The target was a MarR family winged helix-turn-helix transcriptional regulator from Actinomycetes, possibly a single domain of it. The binding site combined its C-terminal helix and tail with helices and a loop from the middle of the chain.

Target sequence: MDVPREDPASTADTTPPLTRRVGYVLKQALGLMRARMDEDLRPHGLTVPQYACLELLHGPADESPLELTNAELARGAFVSAQSMNQVVKTLHDRGLVERPAESVSGRRQPVRLTAAGRAAVTAAQGEVRAIEKRMLAPLTAAEGEATVAALTAMVAALHERPD

Starting binder, a 119-residue nanobody: QVQLVESGGGLVQAGGTLKLSCAASGSLSGIISMAWYRQAPGKQRELVASISDGGFTIYADSVKGRFTISKDNAENTLYLRMNSLKPEDTAVYYCKALRLPRFELYDYWGQGTQVTVSS

Predicted complex (target, then binder):
């Protein structure tokens, strides 16, 4: 193919079709993952944000406290503060999370799991881990690791490039 | 939380080579990338190179082919090997770590090391 380079803009359009763009494929993968989580969490009586809240509180106890504020939970679950306020209220009413009986003046009011909350997240974790396993099933272990690394690099690139 | 200490800066002749090091310590879990930035007098701080925890690298156009970023995970040390140095590379070079321990991104910066390239 003979393509003269008279105008740099005429050669800059290498944008792939929509269904081949990484941003679009990420949206598709996330959408399917969330739909499966909704389905598989329903028998456990949990919505996706409710499960996310419990899992954030359950978390690895290596370097992080298991007590989080509503604001921290909202950020970790990628939902609005208003949505997380409702999630926490519902989980509290169900006895799955608790707040300190009394707060010190000027202190944040963190949320933590009850024993029932720990049992609920533990019972549901298998469903969510199975979805992760299914998403990775067509990949070798090396390909799966490379996928996580690439996505992590994209997170860093979007963060580090703005002035 | 994360402490970064740069070393290896100094005065070098144009065309020369220099290797910068950045030793990281503290709460290192959740670091997803490390980077070198530089700031020349009167200029804004700019990205020189970054490396993700999976080994993907980004270089500024002005340093591609001359600079190499690398990381020793066992020693928690970031390197920048700078070849074919030019007076335009004169700047304070900063190490940066990007950490995502749970759900928020945190930037940690070193104090910087001066690199001066004489013509």
């Amino acid at each position: 193919m003979d393509v003269p380079r008279e105008d740099p803009a005429s050669t800059a359009d290498t944008t792939p079709p929509l269904t081949r763009r990484v941003g679009y494929v990420l949206k598709q993968a996330l959408g399917l993952m969330r739909a499966r989580m909704d389905e598989d969490l329903r028998p456990h009586g949990l919505t996706v944000p409710q499960y996310a809240c419990l899992e954030l509180l359950h978390g690895p106890a290596d370097e992080s406290p298991l007590e989080l504020t509503n604001a921290e939970l909202a950020r970790g679950a990628f939902v609005s503060a208003q949505s997380m306020n409702q999630v926490v209220k519902t989980l509290h009413d169900r006895g799955l999370v608790e707040r300190p009986a009394e707060s010190v003046s000027g202190r944040r009011q963190p949320v933590r799991l009850t024993a029932a909350g720990r049992a609920a997240v533990t019972a549901a974790q298998g469903e969510v881990r199975a979805i992760e396993k299914r998403m990775l099933a067509p990949l070798t272990a090396a390909e799966g690791e490379a996928t996580v690394a690439a996505l992590t690099a994209m997170v860093a690139a979007l963060h580090e490039r703005p002035d | 939380q994360v402490q970064l200490v740069e070393s290896g800066g100094g005065l070098v002749q144009a065309g020369g080579t220099l290797k910068l090091s950045c030793a990281a310590s503290g709460s290192l879990s959740g670091i997803i990338s490390m980077a070198w930035y530089r700031q020349a007098p009167g200029k804004q701080r700019e990205l020189v190179a970054s490396i993700s925890d999976g080994g993907f690298t980004i270089y500024a156009d002005s340093v591609k082919g001359r600079f190499t970023i690398s990381k020793d995970n066992a020693e928690n040390t970031l390197y920048l090997r700078m070849n074919s140095l030019k007076p335009e590379d004169t700047a304070v070079y900063y190490c940066k770590a990007l950490r995502l321990p749970r759900f928020e991104l945190y930037d940690y910066w070193g104090q910087g090391t001066q690199v001066t390239v004489s013509s």

Residues are numbered sequentially along each chain, not by an antibody scheme. Every structure, gain and loss described here was computed rather than measured. Initially, the binder's CDR1 and CDR2 loops lay against the target's C-terminal region, while CDR3 reached from there to the helix bearing Arg75. Each variant was compared with its parent, the best design at that point.

Variant 1 carried arginine in place of Ile58, a CDR2 residue resting against target Ala157, and glutamine in place of Arg99, a CDR3 residue without steady target contact. The pair was predicted to weaken binding greatly. No reliable pose emerged. A long, charged side chain may have suited the alanine surface poorly, but the edits were not separated.

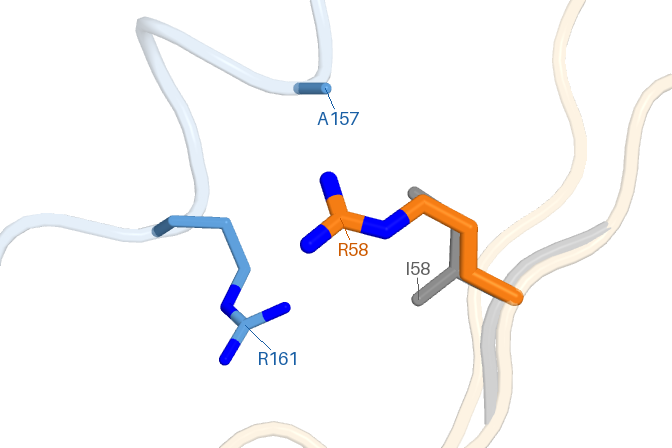
Arginine in place of Ile58, overlaid on the parent's pose, with the old side chain gray, the new one orange, and target Ala157 and Arg161 blue. The close-ups each come from a single predicted structure, whose polar contacts are dashed; the text goes by what most predictions agree on, which may be fewer bonds.

Variant 2 had leucine in place of Phe103, whose ring extended from CDR3 to target Glu72, Arg75 and Gly76. This edit was predicted to be deleterious. The binder could not be placed confidently; leucine perhaps matched this surface less well than the ring did.

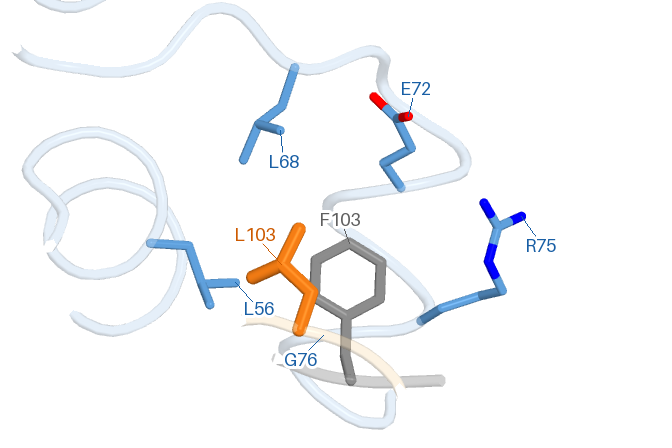
Leucine in place of Phe103, with target Leu56, Leu68, Glu72, Arg75 and Gly76.

Variant 3 introduced glutamate in place of Leu105, which lay in CDR3 against target His159. Binding was predicted to diminish, and the pose was uncertain. A carboxylate is costly to remove from water and was probably a poor substitute for nonpolar packing.

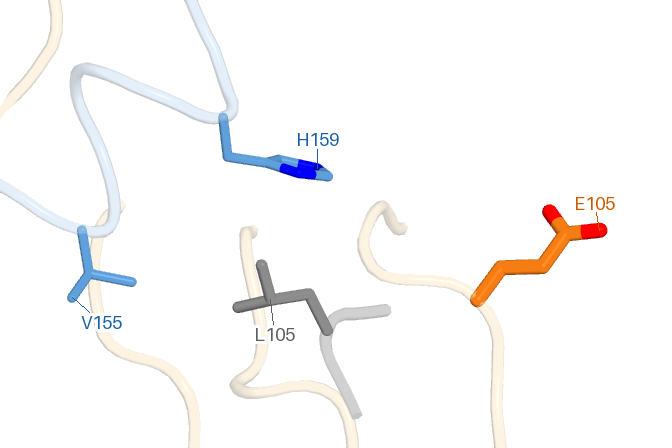
Glutamate in place of Leu105, overlaid on the parent's pose beside target Val155 and His159.

Variant 4 combined asparagine in place of Arg102 with histidine in place of Asp107, both in CDR3. The arginine had grazed target Leu68, while the aspartate had packed against and hydrogen-bonded to target His159. Together the edits were predicted to weaken binding. No dependable contacts could be assigned, leaving loss of the hydrogen bond as only a possible cause.

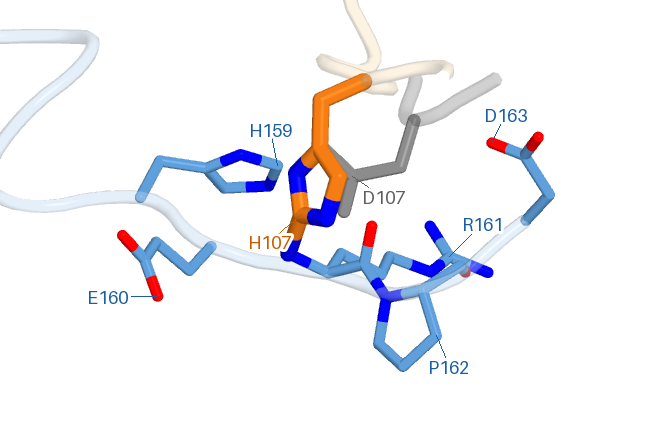
Histidine in place of Asp107, with target residues His159 through Asp163.

Variant 5 had tyrosine in place of Gly54, which in CDR2 just reached target Ala149, and glutamine in place of Glu104, the CDR3 salt-bridge partner of target Arg75. The combination was predicted to be deleterious and gave no trustworthy pose. Neutral glutamine cannot form a salt bridge, although the bulk of tyrosine might also have contributed.

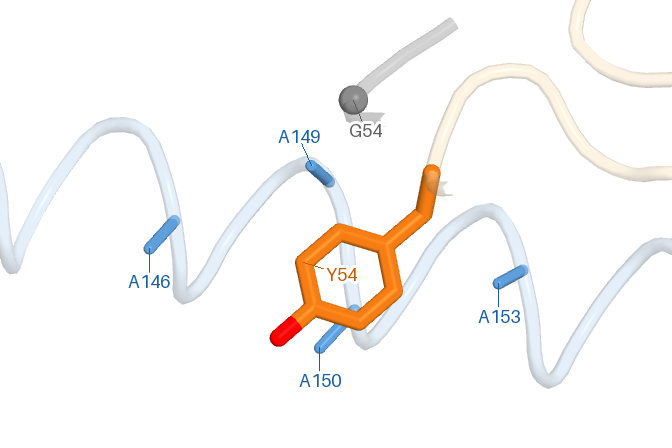
Tyrosine in place of Gly54, with target Ala146, Ala149, Ala150 and Ala153.

Variant 6 carried isoleucine in place of Arg102, which had only brushed target Leu68. The edit was predicted to diminish binding, and the binder's placement was unresolved. So marginal an original contact did not explain the loss.

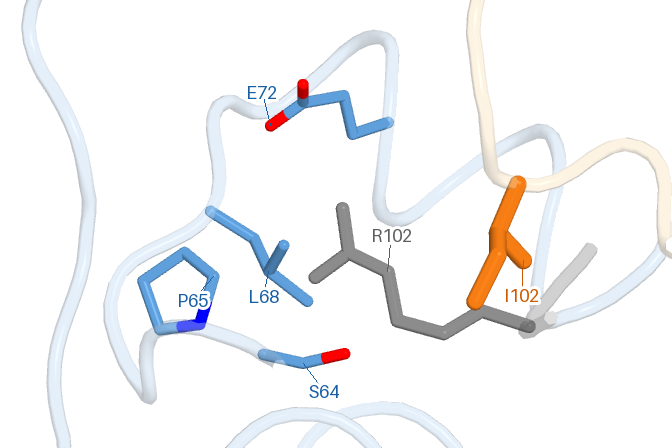
Isoleucine in place of Arg102, overlaid on the parent's pose near target Ser64, Pro65, Leu68 and Glu72.

Variant 7 paired aspartate in place of Ser33 with methionine in place of Phe103. The CDR1 serine had hydrogen-bonded to target Glu160, and the ring had covered target Glu72, Arg75 and Gly76. Binding was predicted to weaken sharply. No convincing complex was obtained. Repulsion between the aspartate and Glu160 was plausible, but could not be distinguished from the effect of removing the ring.

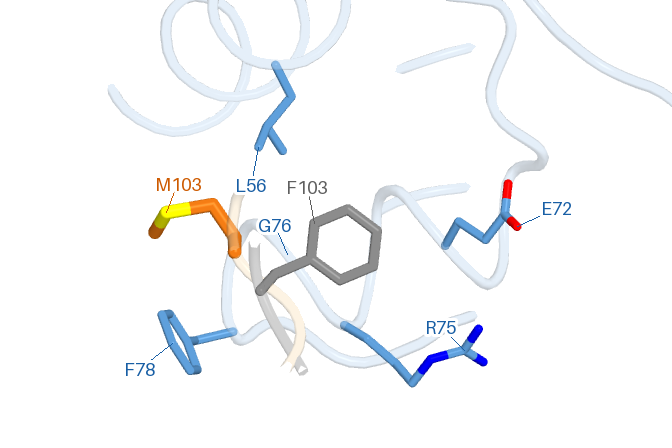
Methionine in place of Phe103, with target Leu56, Glu72, Arg75, Gly76 and Phe78.

Variant 8 had valine in place of Phe103 and lysine in place of Leu105, residues that had met the target's Arg75 patch and His159, respectively. These edits were predicted to be deleterious, and the binding geometry remained uncertain. Valine may have been too small, or lysine's charge unwelcome at a packing position.

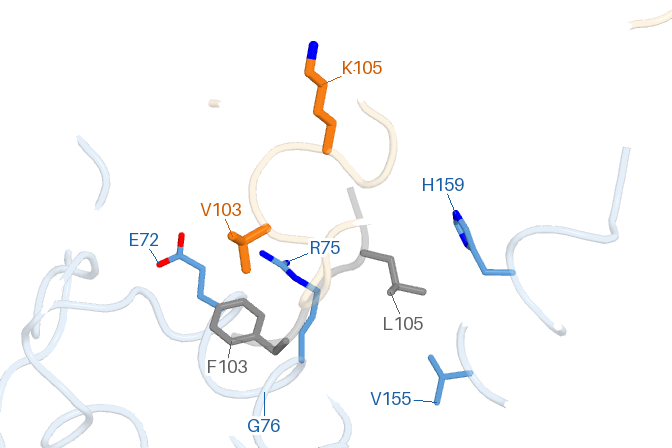
Valine in place of Phe103 and lysine in place of Leu105, overlaid on the parent's pose with target Glu72, Arg75, Gly76, Val155 and His159.

Variant 9 carried asparagine in place of Ser29, a CDR1 residue with no persistent target contact, and phenylalanine in place of Leu105, which had touched target His159. The pair was predicted to strengthen binding, and this variant became the parent. Phe105 reached target Val155 as well as His159, although binder Asp107 stopped packing against the histidine. Asn29 found no steady partner, so the broader ring was the likelier contributor, though this comparison did not isolate it.

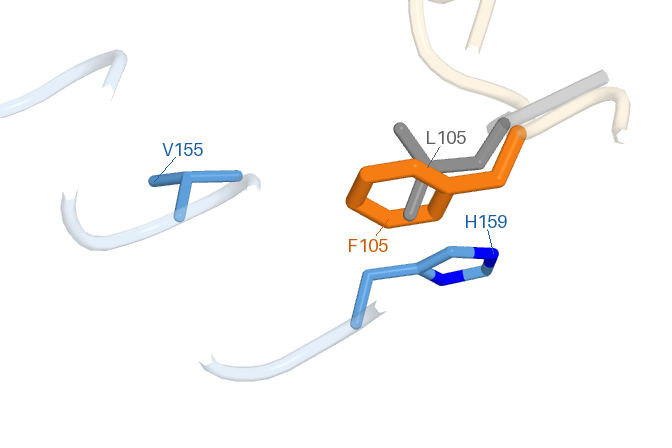
Phenylalanine in place of Leu105, with target Val155 and His159.

Variant 10 introduced isoleucine in place of Phe103, which in the new parent contacted target Leu56, Glu72 and Gly76. The edit was predicted to be beneficial and was carried forward. Ile103 lay against target Leu56, Arg75 and Gly76, and binder Arg102 gained a hydrogen bond to the Leu56 backbone. Since the equally sized leucine had fared worse, branching may have mattered, although that edit was made in a different parent.

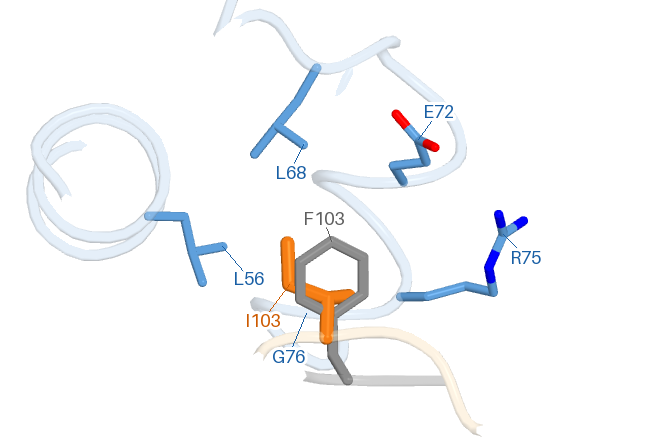
Isoleucine in place of Phe103, with target Leu56, Leu68, Glu72, Arg75 and Gly76.

Variant 11 had isoleucine in place of Leu98, a CDR3 residue touching target Ala156 and His159, and glutamine in place of Arg99, which lacked a stable target partner. Predicted to boost binding, both edits were retained. Ile98 met target His159 and Glu160, while Gln99 made no lasting contact. Binder Tyr37, in the framework, now packed against Glu160, and binder Lys96 traded its packing on Glu160 for a hydrogen bond to the target Arg161 backbone. Binder Ser33 lost its hydrogen bond to Glu160. The edits may together have seated the target's tail more favorably.

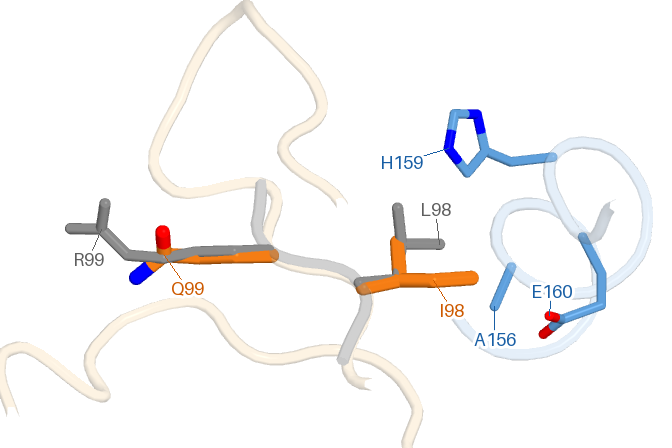
Isoleucine in place of Leu98 and glutamine in place of Arg99, with target Ala156, His159 and Glu160.

Variant 12 combined phenylalanine in place of Ile103 with leucine in place of Phe105. Ile103 had touched target Leu56, Leu68, Arg75 and Gly76, and Phe105 had covered target Val155 and His159. The edits were predicted to diminish binding greatly. Phe103 exchanged Arg75 for target Leu66, Leu105 kept only His159, and binder Ile32 and Tyr37 lost contact with target Ala156 and Arg161, respectively. New interactions, including a salt bridge from binder Arg102 to target Glu72, apparently failed to compensate.

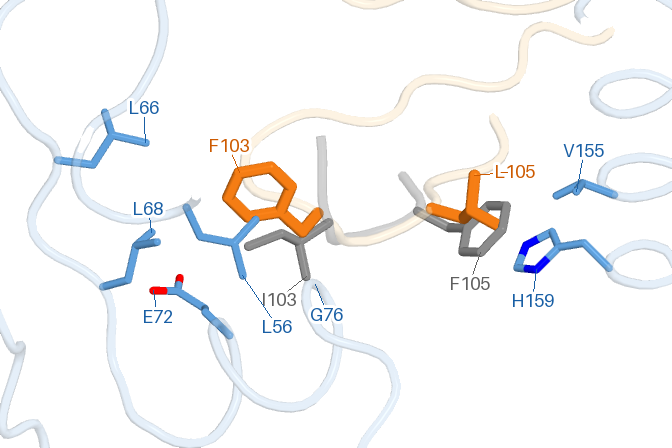
Phenylalanine in place of Ile103 and leucine in place of Phe105, with target residues including Leu56, Leu66, Val155 and His159.

Variant 13 carried only leucine in place of Phe105, the ring lying over target Val155 and His159. This was predicted to weaken binding. Leucine reached both residues, and binder Ile98 gained target Ala156, so the loss probably reflected less extensive packing rather than missing partners. The drop was smaller than in variant 12, suggesting that phenylalanine at 103 had added to that loss.

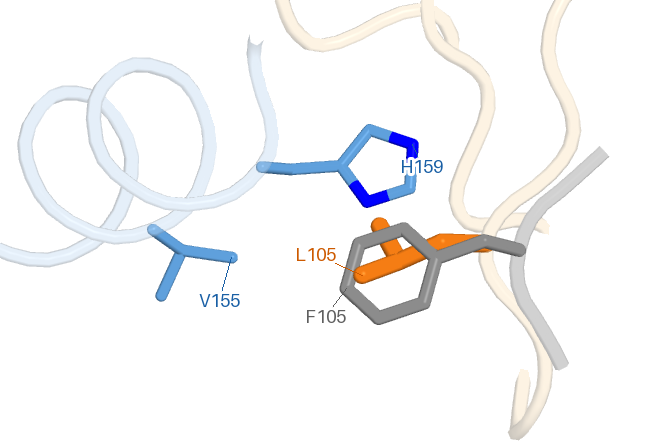
Leucine in place of Phe105, with target Val155 and His159.

Variant 14 had leucine in place of Ile98, which contacted target His159 and Glu160, and leucine in place of Phe105, which contacted target Val155 and His159. The pair was predicted to be strongly deleterious. Leu105 kept the same partners, but Leu98 shifted from Glu160 to target Ala156. Binder Tyr37 lost its packing against target Glu160 and Pro162, and binder Lys96 packed against Glu160 instead of bonding to the Arg161 backbone. Comparison with variant 13 implied that Ile98 itself mattered, perhaps by supporting these tail contacts.

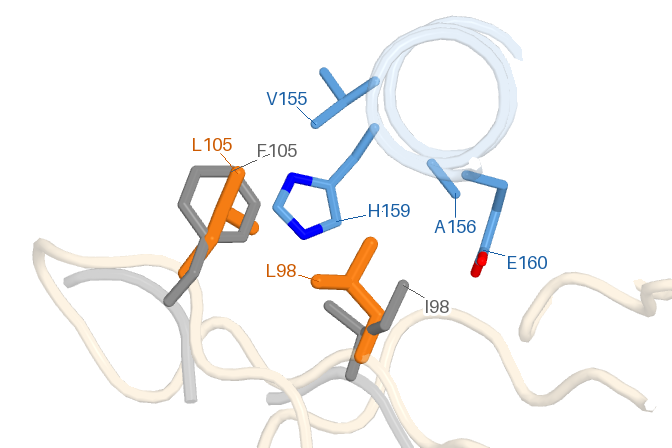
Leucine in place of both Ile98 and Phe105, with target Val155, Ala156, His159 and Glu160.

Variant 15 introduced tryptophan in place of Phe105, again opposite target Val155 and His159. Binding was predicted to weaken substantially. Tryptophan retained both partners, but binder Tyr37 lost its hold on target Arg161, and binder Arg102 no longer packed against target Leu56. The larger ring may have displaced the binder enough to disturb both ends of the interface.

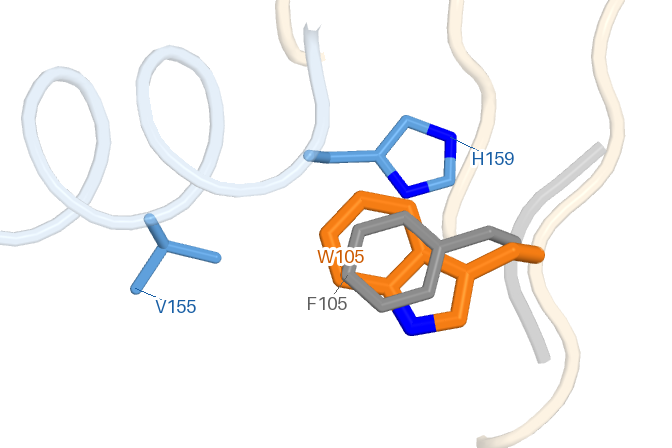
Tryptophan in place of Phe105, with target Val155 and His159.

The best design overall was variant 11, which differed from the start by Asn29, Ile98, Gln99, Ile103 and Phe105. Its interface was modelled confidently, and its accumulated edits were predicted to strengthen binding greatly.

Final sequence: QVQLVESGGGLVQAGGTLKLSCAASGSLNGIISMAWYRQAPGKQRELVASISDGGFTIYADSVKGRFTISKDNAENTLYLRMNSLKPEDTAVYYCKAIQLPRIEFYDYWGQGTQVTVSS

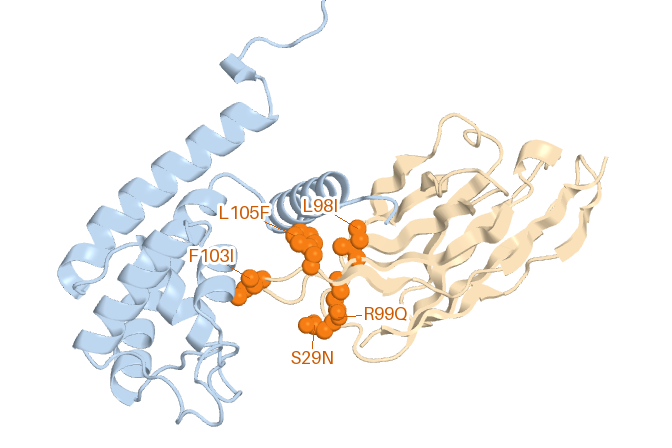
The final complex, with the target pale blue, the binder pale orange, and side chains differing from the start as orange spheres.

For this target, the predictions favored closely fitted nonpolar side chains in CDR3: isoleucine at 98 against target His159 and Glu160, isoleucine at 103 against target Leu56, Leu68, Arg75 and Gly76, and phenylalanine at 105 against target Val155 and His159. Binder Ile32, Ser52 and Phe56 covered the alanine-rich helix, while framework Tyr37 and Trp109 held the tail. Around this packing, binder Lys96 and Glu104 formed salt bridges with target Glu160 and Arg75, and binder Arg102 and Asp107 hydrogen-bonded to the target's Leu56 backbone and His159. Most of these supporting residues were never tested individually, nor were Asn29 and Gln99.

The predictions disfavored leucine at 98, leucine or phenylalanine at 103, isoleucine at 102, and glutamate, the smaller leucine or the larger tryptophan at 105. With less certainty, because the edits came in pairs, they also argued against adding charge at 33 or 58 and removing it from 104 or 107.